Mutations in an antibody Fv modelled against photosystem reaction center subunit H

The surface covered by the binder lay across strands and loops of photosystem reaction center subunit H from unclassified Candidatus Methanoperedenaceae, possibly a single domain of that protein. It combined a patch of methionine, leucine and tyrosine with nearby basic and acidic side chains. All structures and binding outcomes here were predicted, with no affinity measurements behind them.

Target sequence: MAKILAKSLFNKNVMLMDGSRLGIATNVIMDSHGGELVYLVVKPDIGVDIEKYEKQDNSIKIPFIAVRAAKDYALVDETLLV

Starting Fv: VH: QVQLQESGAEVMKPGASVKISCKATGYTFTGYKMEWVKQRPGHGLEWIGEIDPGDGETYYNEKFKGKATFTADTSSNTAYMQLSSLTSEDSAVYYCARAQAGLDYWGQGTTLTVSS VL: DIELTQSPATLSVTPGDSVSLSCRASQSVDIILHWYQQKSHESPRLLIKYASVLASGIPSRFSGSGSGTDFTLSINSVETEDFGMYFCQQDYQYTDTFGGGTKLEIK

Residues were numbered sequentially along each chain, and those without a VH or VL prefix belong to the target. Initially, VL Ile31, VL Tyr50 and VL Val53 covered the patch around Met17 and Leu75. Salt bridges joined VL Asp30 to Arg68, VH Lys33 to Asp72, and both VH Glu50 and VL Asp96 to Lys71. Each trial was made from, and compared with, the running best.

Trial 1 changed VL tyrosine 94 to arginine in CDR-L3, and predicted affinity increased. Both side chains packed against Lys71, although arginine placed a like charge beside it. VH Glu35 gained a salt bridge to Lys71, so the surrounding acidic groups may have offset the repulsion. This variant became the running best.

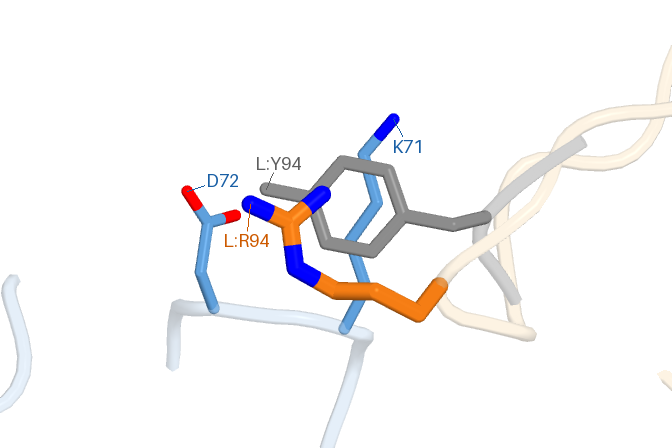
VL tyrosine 94 to arginine is shown near Lys71 and Asp72, with the old side chain gray, the new one orange and target residues blue. In every panel, a dashed line is a polar contact in that particular model; the text follows the consensus of the predictions, so the two can differ.

Trial 2 combined VH lysine 33 to leucine in CDR-H1 with VL aspartate 30 to glycine in CDR-L1, and predicted affinity decreased sharply. No reliable binding arrangement emerged. The uncharged replacements could not form the salt bridges to Asp72 and Arg68, respectively, but their effects could not be separated.

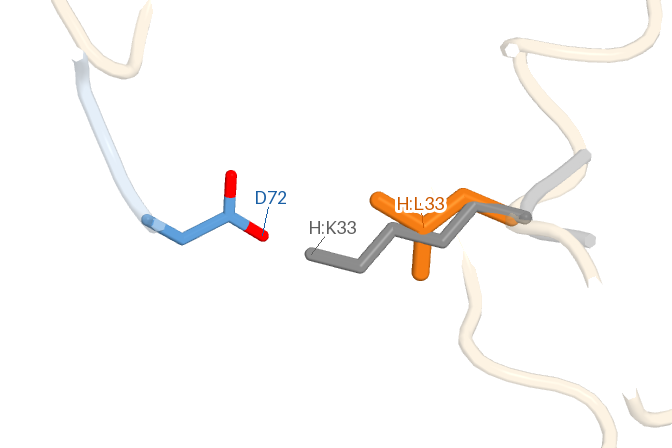
VH lysine 33 to leucine is shown beside Asp72, with the variant overlaid on the earlier pose.

In trial 3, VH lysine 33 to asparagine left predicted affinity essentially unchanged. Asparagine only grazed Asp72, and VL Tyr50 lost its hydrogen bond to Tyr73, while VH Ala101 gained packing on Tyr73 and VL Ile31 on Met17. The lysine's salt bridge therefore seemed dispensable. The running best was retained.

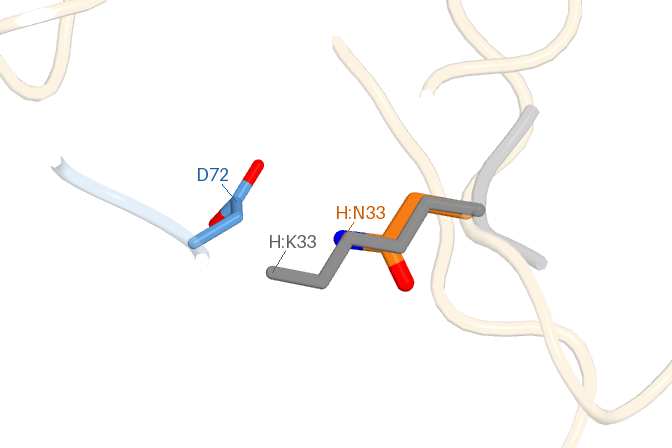
VH lysine 33 to asparagine is shown beside Asp72, with the old binder overlaid on the new pose.

Trial 4 paired VL isoleucine 32 to arginine in CDR-L1 with VL tyrosine 50 to phenylalanine in CDR-L2, and was far inferior by the score. The complex could not be modelled with confidence. The isoleucine had lain at the edge of Tyr73 and Leu75, a largely nonpolar setting that might accommodate a long, charged side chain poorly. Phenylalanine kept the ring that had rested on Met17, Tyr73 and Leu75, but lacked the hydroxyl for hydrogen bonding.

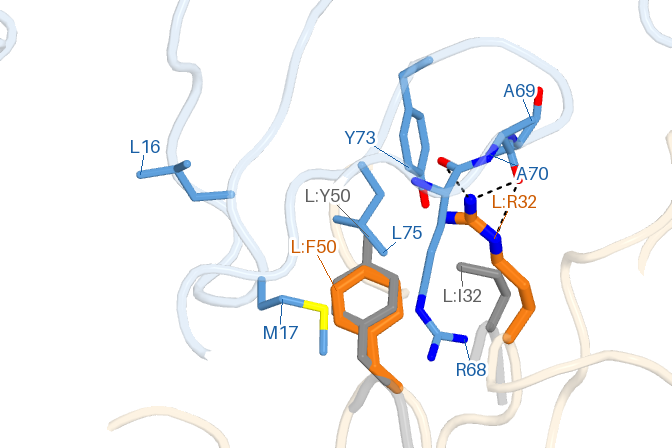
VL tyrosine 50 to phenylalanine and VL isoleucine 32 to arginine are shown near Met17, Arg68, Tyr73 and Leu75.

Trial 5, VL tyrosine 92 to phenylalanine in CDR-L3, was about level by the score and was not carried forward. This position hydrogen bonded to Lys71 backbone to backbone, which needs no hydroxyl, and the bond persisted. Elsewhere, VL Ile32 gained contact with Ala70 and framework residue VL Lys49 lost its packing on Asp18.

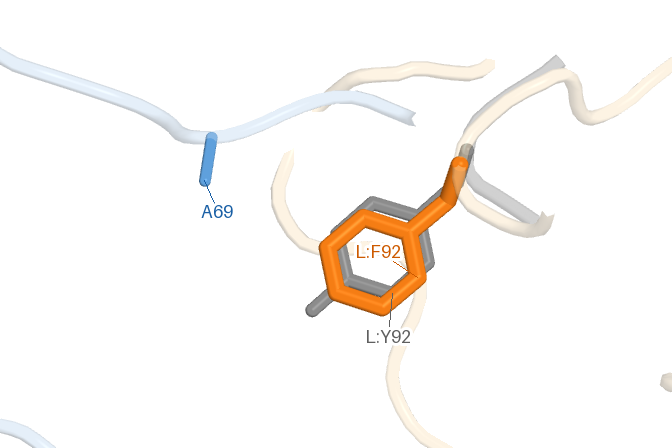
VL tyrosine 92 to phenylalanine is shown near Ala69.

Trial 6 changed VL isoleucine 31 to glutamine in CDR-L1, and predicted affinity decreased greatly. Isoleucine had packed against Leu75 and Asp77, whereas the variant had no dependable pose. As the only mutation, it accounted for the decline, probably because a flexible polar side chain substituted poorly for a branched hydrophobic one against Leu75.

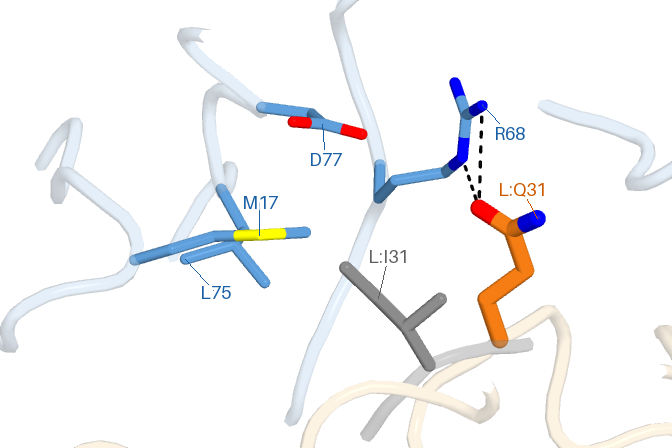
VL isoleucine 31 to glutamine is shown among Met17, Arg68, Leu75 and Asp77.

Trial 7 combined VL aspartate 30 to glycine, VL isoleucine 31 to threonine and VL arginine 94 to tyrosine, and was far inferior by the score. Its placement on the target was uncertain. It removed the charge facing Arg68, reduced the hydrophobic bulk against Leu75 and reversed the first mutation, any of which could have contributed.

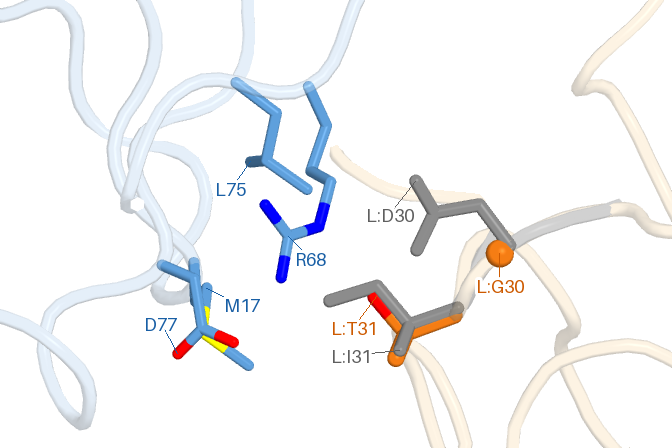
VL isoleucine 31 to threonine and VL aspartate 30 to glycine are overlaid on the earlier pose near Met17, Arg68, Leu75 and Asp77.

In trial 8, VL aspartate 30 to threonine with VL arginine 94 to tyrosine decreased predicted affinity. Again the pose was unresolved. Threonine could not replace the ionic pairing with Arg68, but the restored tyrosine had already been less favorable, so the cost of losing the aspartate remained unclear.

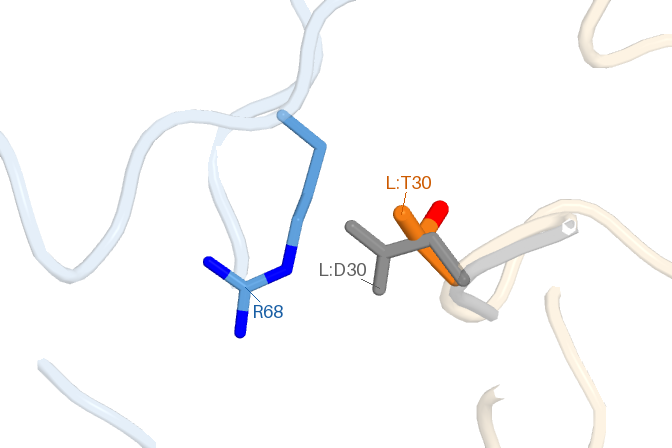
VL aspartate 30 to threonine is shown beside Arg68, with the variant overlaid on the earlier pose.

Trial 9 introduced VL aspartate 30 to lysine and VL tyrosine 92 to proline, and predicted affinity decreased steeply. No convincing complex was obtained. Lysine would be expected to repel Arg68, while proline, which is rigid and lacks an amide hydrogen, may have disturbed the backbone bond to Lys71. The running best remained the trial 1 variant.

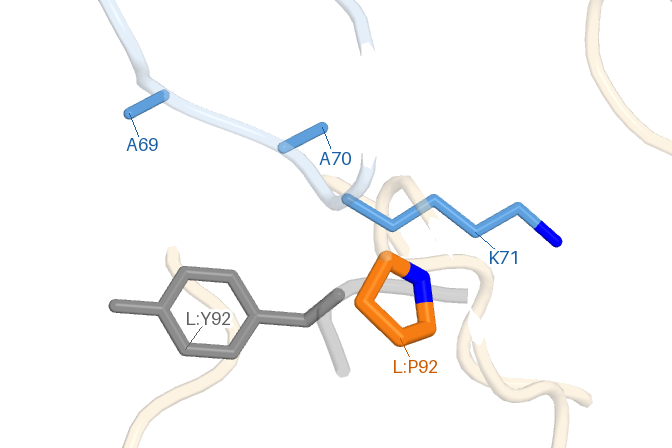
VL tyrosine 92 to proline is overlaid on the earlier pose near Ala69, Ala70 and Lys71.

Trial 10 paired VH glutamate 57 to serine in CDR-H2 with VH glutamine 100 to lysine in CDR-H3, and was superior by the score. Neither residue at VH position 57 made steady target contact, and the lysine packed on Gly19 as glutamine had. VL Asp91 gained a salt bridge to Lys71 and VL Ile32 packed on Ala70, while VL Lys49 lost its hold on Asp18 and VL Tyr50 its packing on Tyr73. A more positive VH might suit the nearby acidic target residues, but the contacts did not establish this. Both mutations entered the running best.

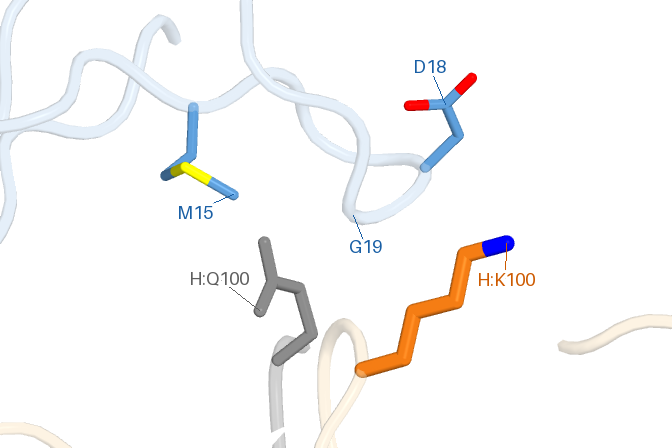
VH glutamine 100 to lysine is shown near Met15, Asp18 and Gly19.

Trial 11 changed VL isoleucine 31 to asparagine and VL aspartate 91 to serine in CDR-L3, with a large decrease in predicted affinity. The variant could not be placed reliably. Isoleucine had packed on Arg68 and Asp77, and its polar replacement echoed trial 6. Serine also removed a charge partner of Lys71, at an unknown additional cost.

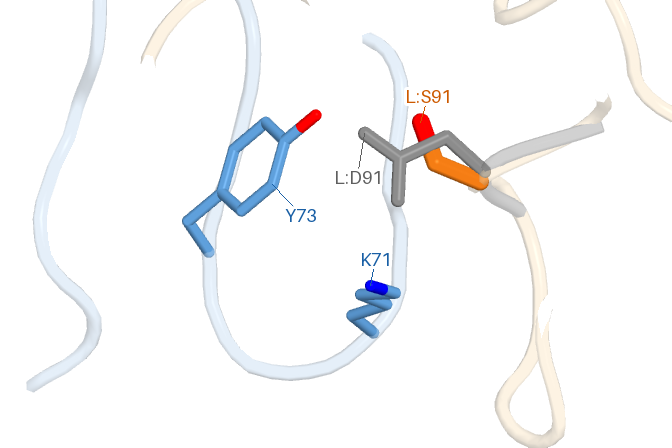
VL aspartate 91 to serine is overlaid on the earlier pose near Lys71 and Tyr73.

Trial 12 combined VH alanine 101 to phenylalanine in CDR-H3, VL lysine 49 to leucine and VL aspartate 96 to glutamine in CDR-L3, and was far inferior by the score. Its binding geometry was undetermined. The alanine and lysine had only brushed the loop around Met17 and Asp18, where a new ring might have been crowded. Neutral glutamine could not maintain the salt bridge to Lys71. No single cause could be assigned.

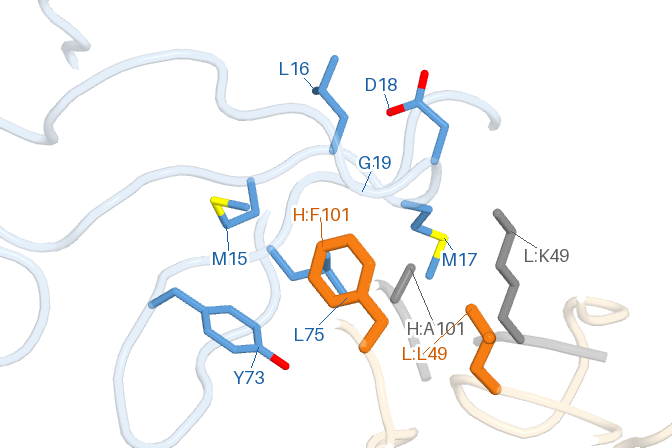
VH alanine 101 to phenylalanine and VL lysine 49 to leucine are shown near Met17, Asp18, Gly19 and Tyr73.

In trial 13, VL aspartate 30 to methionine with VL isoleucine 32 to tyrosine decreased predicted affinity markedly. No trustworthy pose resulted. Methionine offered Arg68 no countercharge, and tyrosine may have been too large for the space where isoleucine had packed on Ala70.

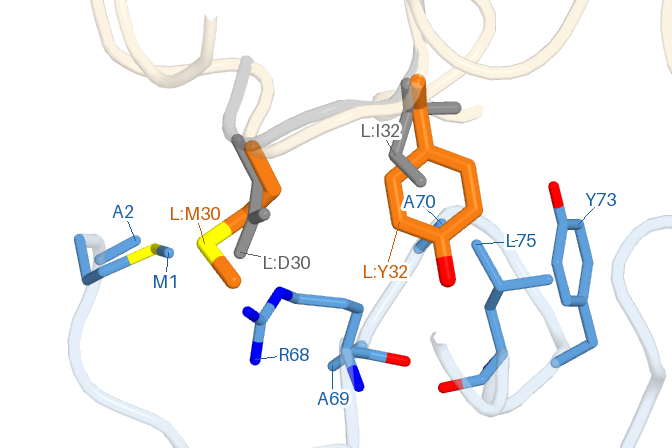
VL isoleucine 32 to tyrosine and VL aspartate 30 to methionine are overlaid on the earlier pose near Arg68, Ala70, Tyr73 and Leu75.

Trial 14 paired VL tyrosine 50 to phenylalanine with VL glutamine 93 to serine in CDR-L3, and predicted affinity was virtually the same. Phenylalanine kept the packing on Met17 and Leu75 and added Met15 and Tyr73, while VL position 93 stayed marginal to Lys71. VL Asp91 exchanged its salt bridge for a hydrogen bond to Tyr73. The tolerance of phenylalanine suggested, in a different background, that VL Arg32 had been the greater liability in trial 4. Neither mutation was kept.

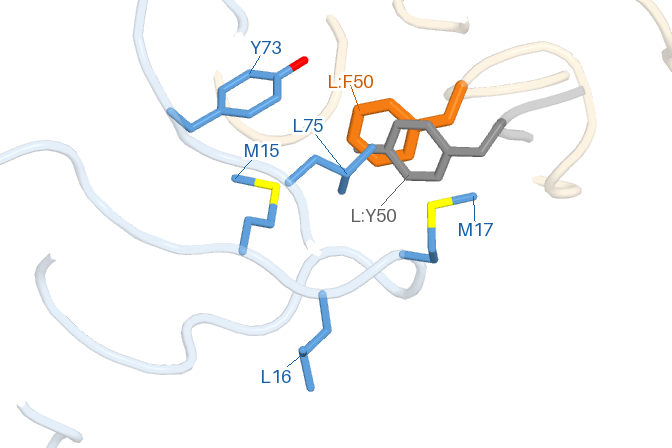
VL tyrosine 50 to phenylalanine is shown among Met15, Leu16, Met17, Tyr73 and Leu75.

Trial 15, VH lysine 100 to glutamine with VH alanine 101 to serine, was inferior by the score. Glutamine hydrogen bonded to the Gly19 backbone where lysine had packed, and serine made only glancing contact with Leu16 and Gly19. These contacts did not explain the decline. It was consistent with a benefit from the lysine's charge, although the serine could also have been responsible.

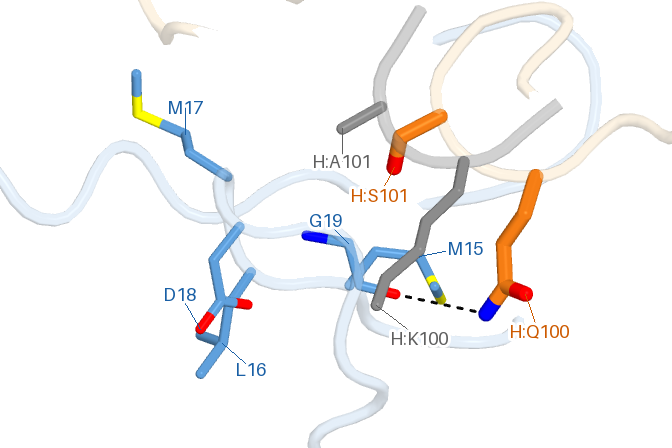
VH lysine 100 to glutamine and VH alanine 101 to serine are shown beside target residues Met15 to Gly19.

Trial 16 introduced VL tyrosine 50 to valine and VL tyrosine 92 to glutamate, and predicted affinity decreased. Valine still reached Leu75 but no longer Met17, and glutamate lacked the backbone bond to Lys71. VL Asp91 also lost its salt bridge, and VL Asp30 and VL Ile31 lost some packing. New packing by VH on Asp72 and Met15 apparently did not compensate for removing the two rings.

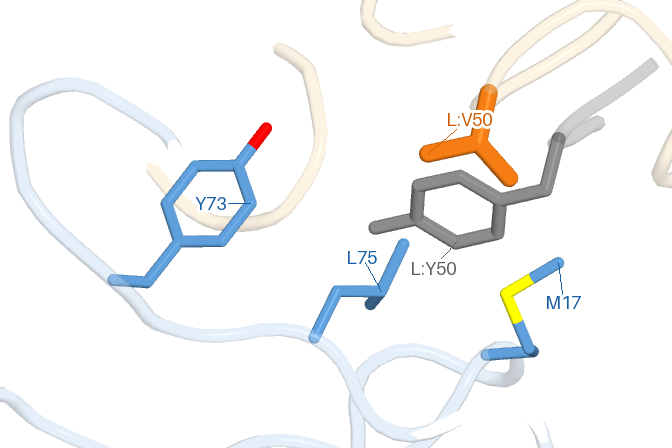
VL tyrosine 50 to valine is shown near Met17, Tyr73 and Leu75.

Trial 17 changed VL glutamine 93 to glutamate and VL threonine 95 to proline, both in CDR-L3, and predicted affinity increased. Glutamate, like glutamine, scarcely reached Lys71, and neither residue at VL position 95 made steady target contact. VH Glu35 and VH Glu50 lost their salt bridges to Lys71, although the latter also lost an unfavorable approach to Asp72. Added negative charge near Lys71 or a stiffer loop may have helped, but the contacts left this open. The pair joined the running best.

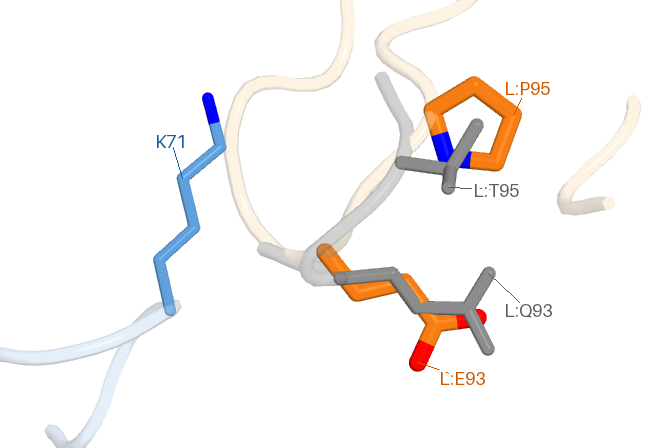
VL glutamine 93 to glutamate and VL threonine 95 to proline are shown near Lys71.

Trial 18 combined VH tyrosine 32 to histidine, VH glycine 54 to lysine and VH leucine 103 to phenylalanine, one in each VH CDR, and was superior by the score. None of these positions contacted the target steadily before or after, so any effect was presumably indirect. All three were carried forward.

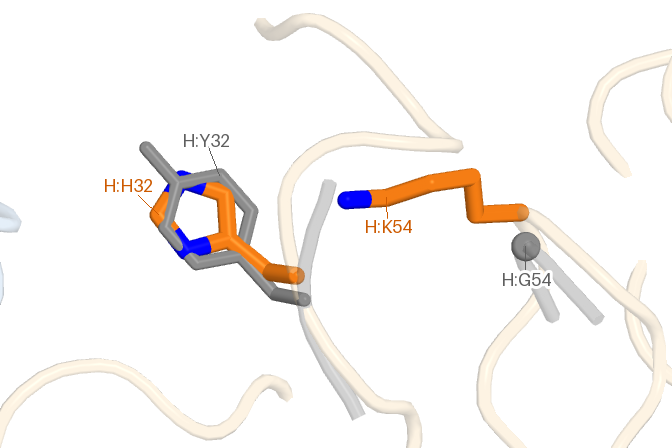
VH tyrosine 32 to histidine and VH glycine 54 to lysine are shown, with no target residue close enough to be drawn.

The overall best design carried the mutations of trials 1, 10, 17 and 18. It was far superior to the start by the score, and its interface was predicted with confidence.

Final Fv: VH: QVQLQESGAEVMKPGASVKISCKATGYTFTGHKMEWVKQRPGHGLEWIGEIDPKDGSTYYNEKFKGKATFTADTSSNTAYMQLSSLTSEDSAVYYCARAKAGFDYWGQGTTLTVSS VL: DIELTQSPATLSVTPGDSVSLSCRASQSVDIILHWYQQKSHESPRLLIKYASVLASGIPSRFSGSGSGTDFTLSINSVETEDFGMYFCQQDYERPDTFGGGTKLEIK

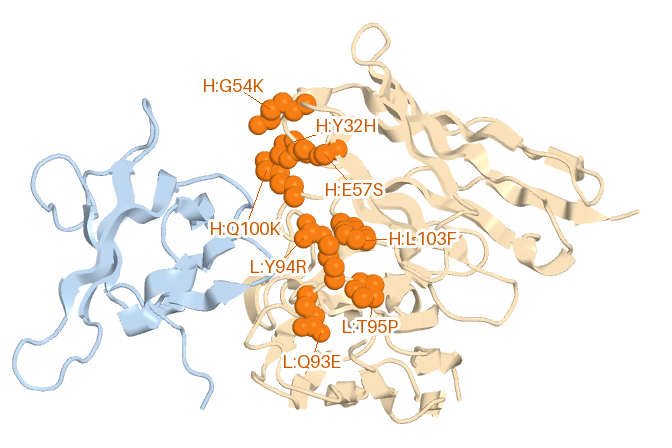
The whole final complex is shown with the target pale blue, the binder pale orange and side chains that differ from the start as orange spheres.

The predictions favored an interface carried mainly by VL. In CDR-L1, they favored an acidic residue at position 30 facing Arg68, hydrophobic isoleucine at 31 against Arg68, Leu75 and Asp77, and isoleucine at 32 against Ala70. The Met17 and Leu75 patch suited an aromatic ring at VL position 50, with VL Val53 alongside on Met17. Lys71 was held by VL Asp91, VL Asp96 and the backbone of VL position 92, where tyrosine and phenylalanine served similarly. VL Arg94 packed on Lys71 and, in the final model, formed a salt bridge with Asp72. VH contributed Lys100 against Gly19, whereas the charge at VH position 33 appeared optional.

The clearest change to avoid was a polar residue at VL position 31. The predictions also disfavored variants that replaced VL Asp30, enlarged VL Ile32, neutralized VL Asp91 or VL Asp96, or removed the rings at VL positions 50 and 92, although each of those changes was tested only alongside others.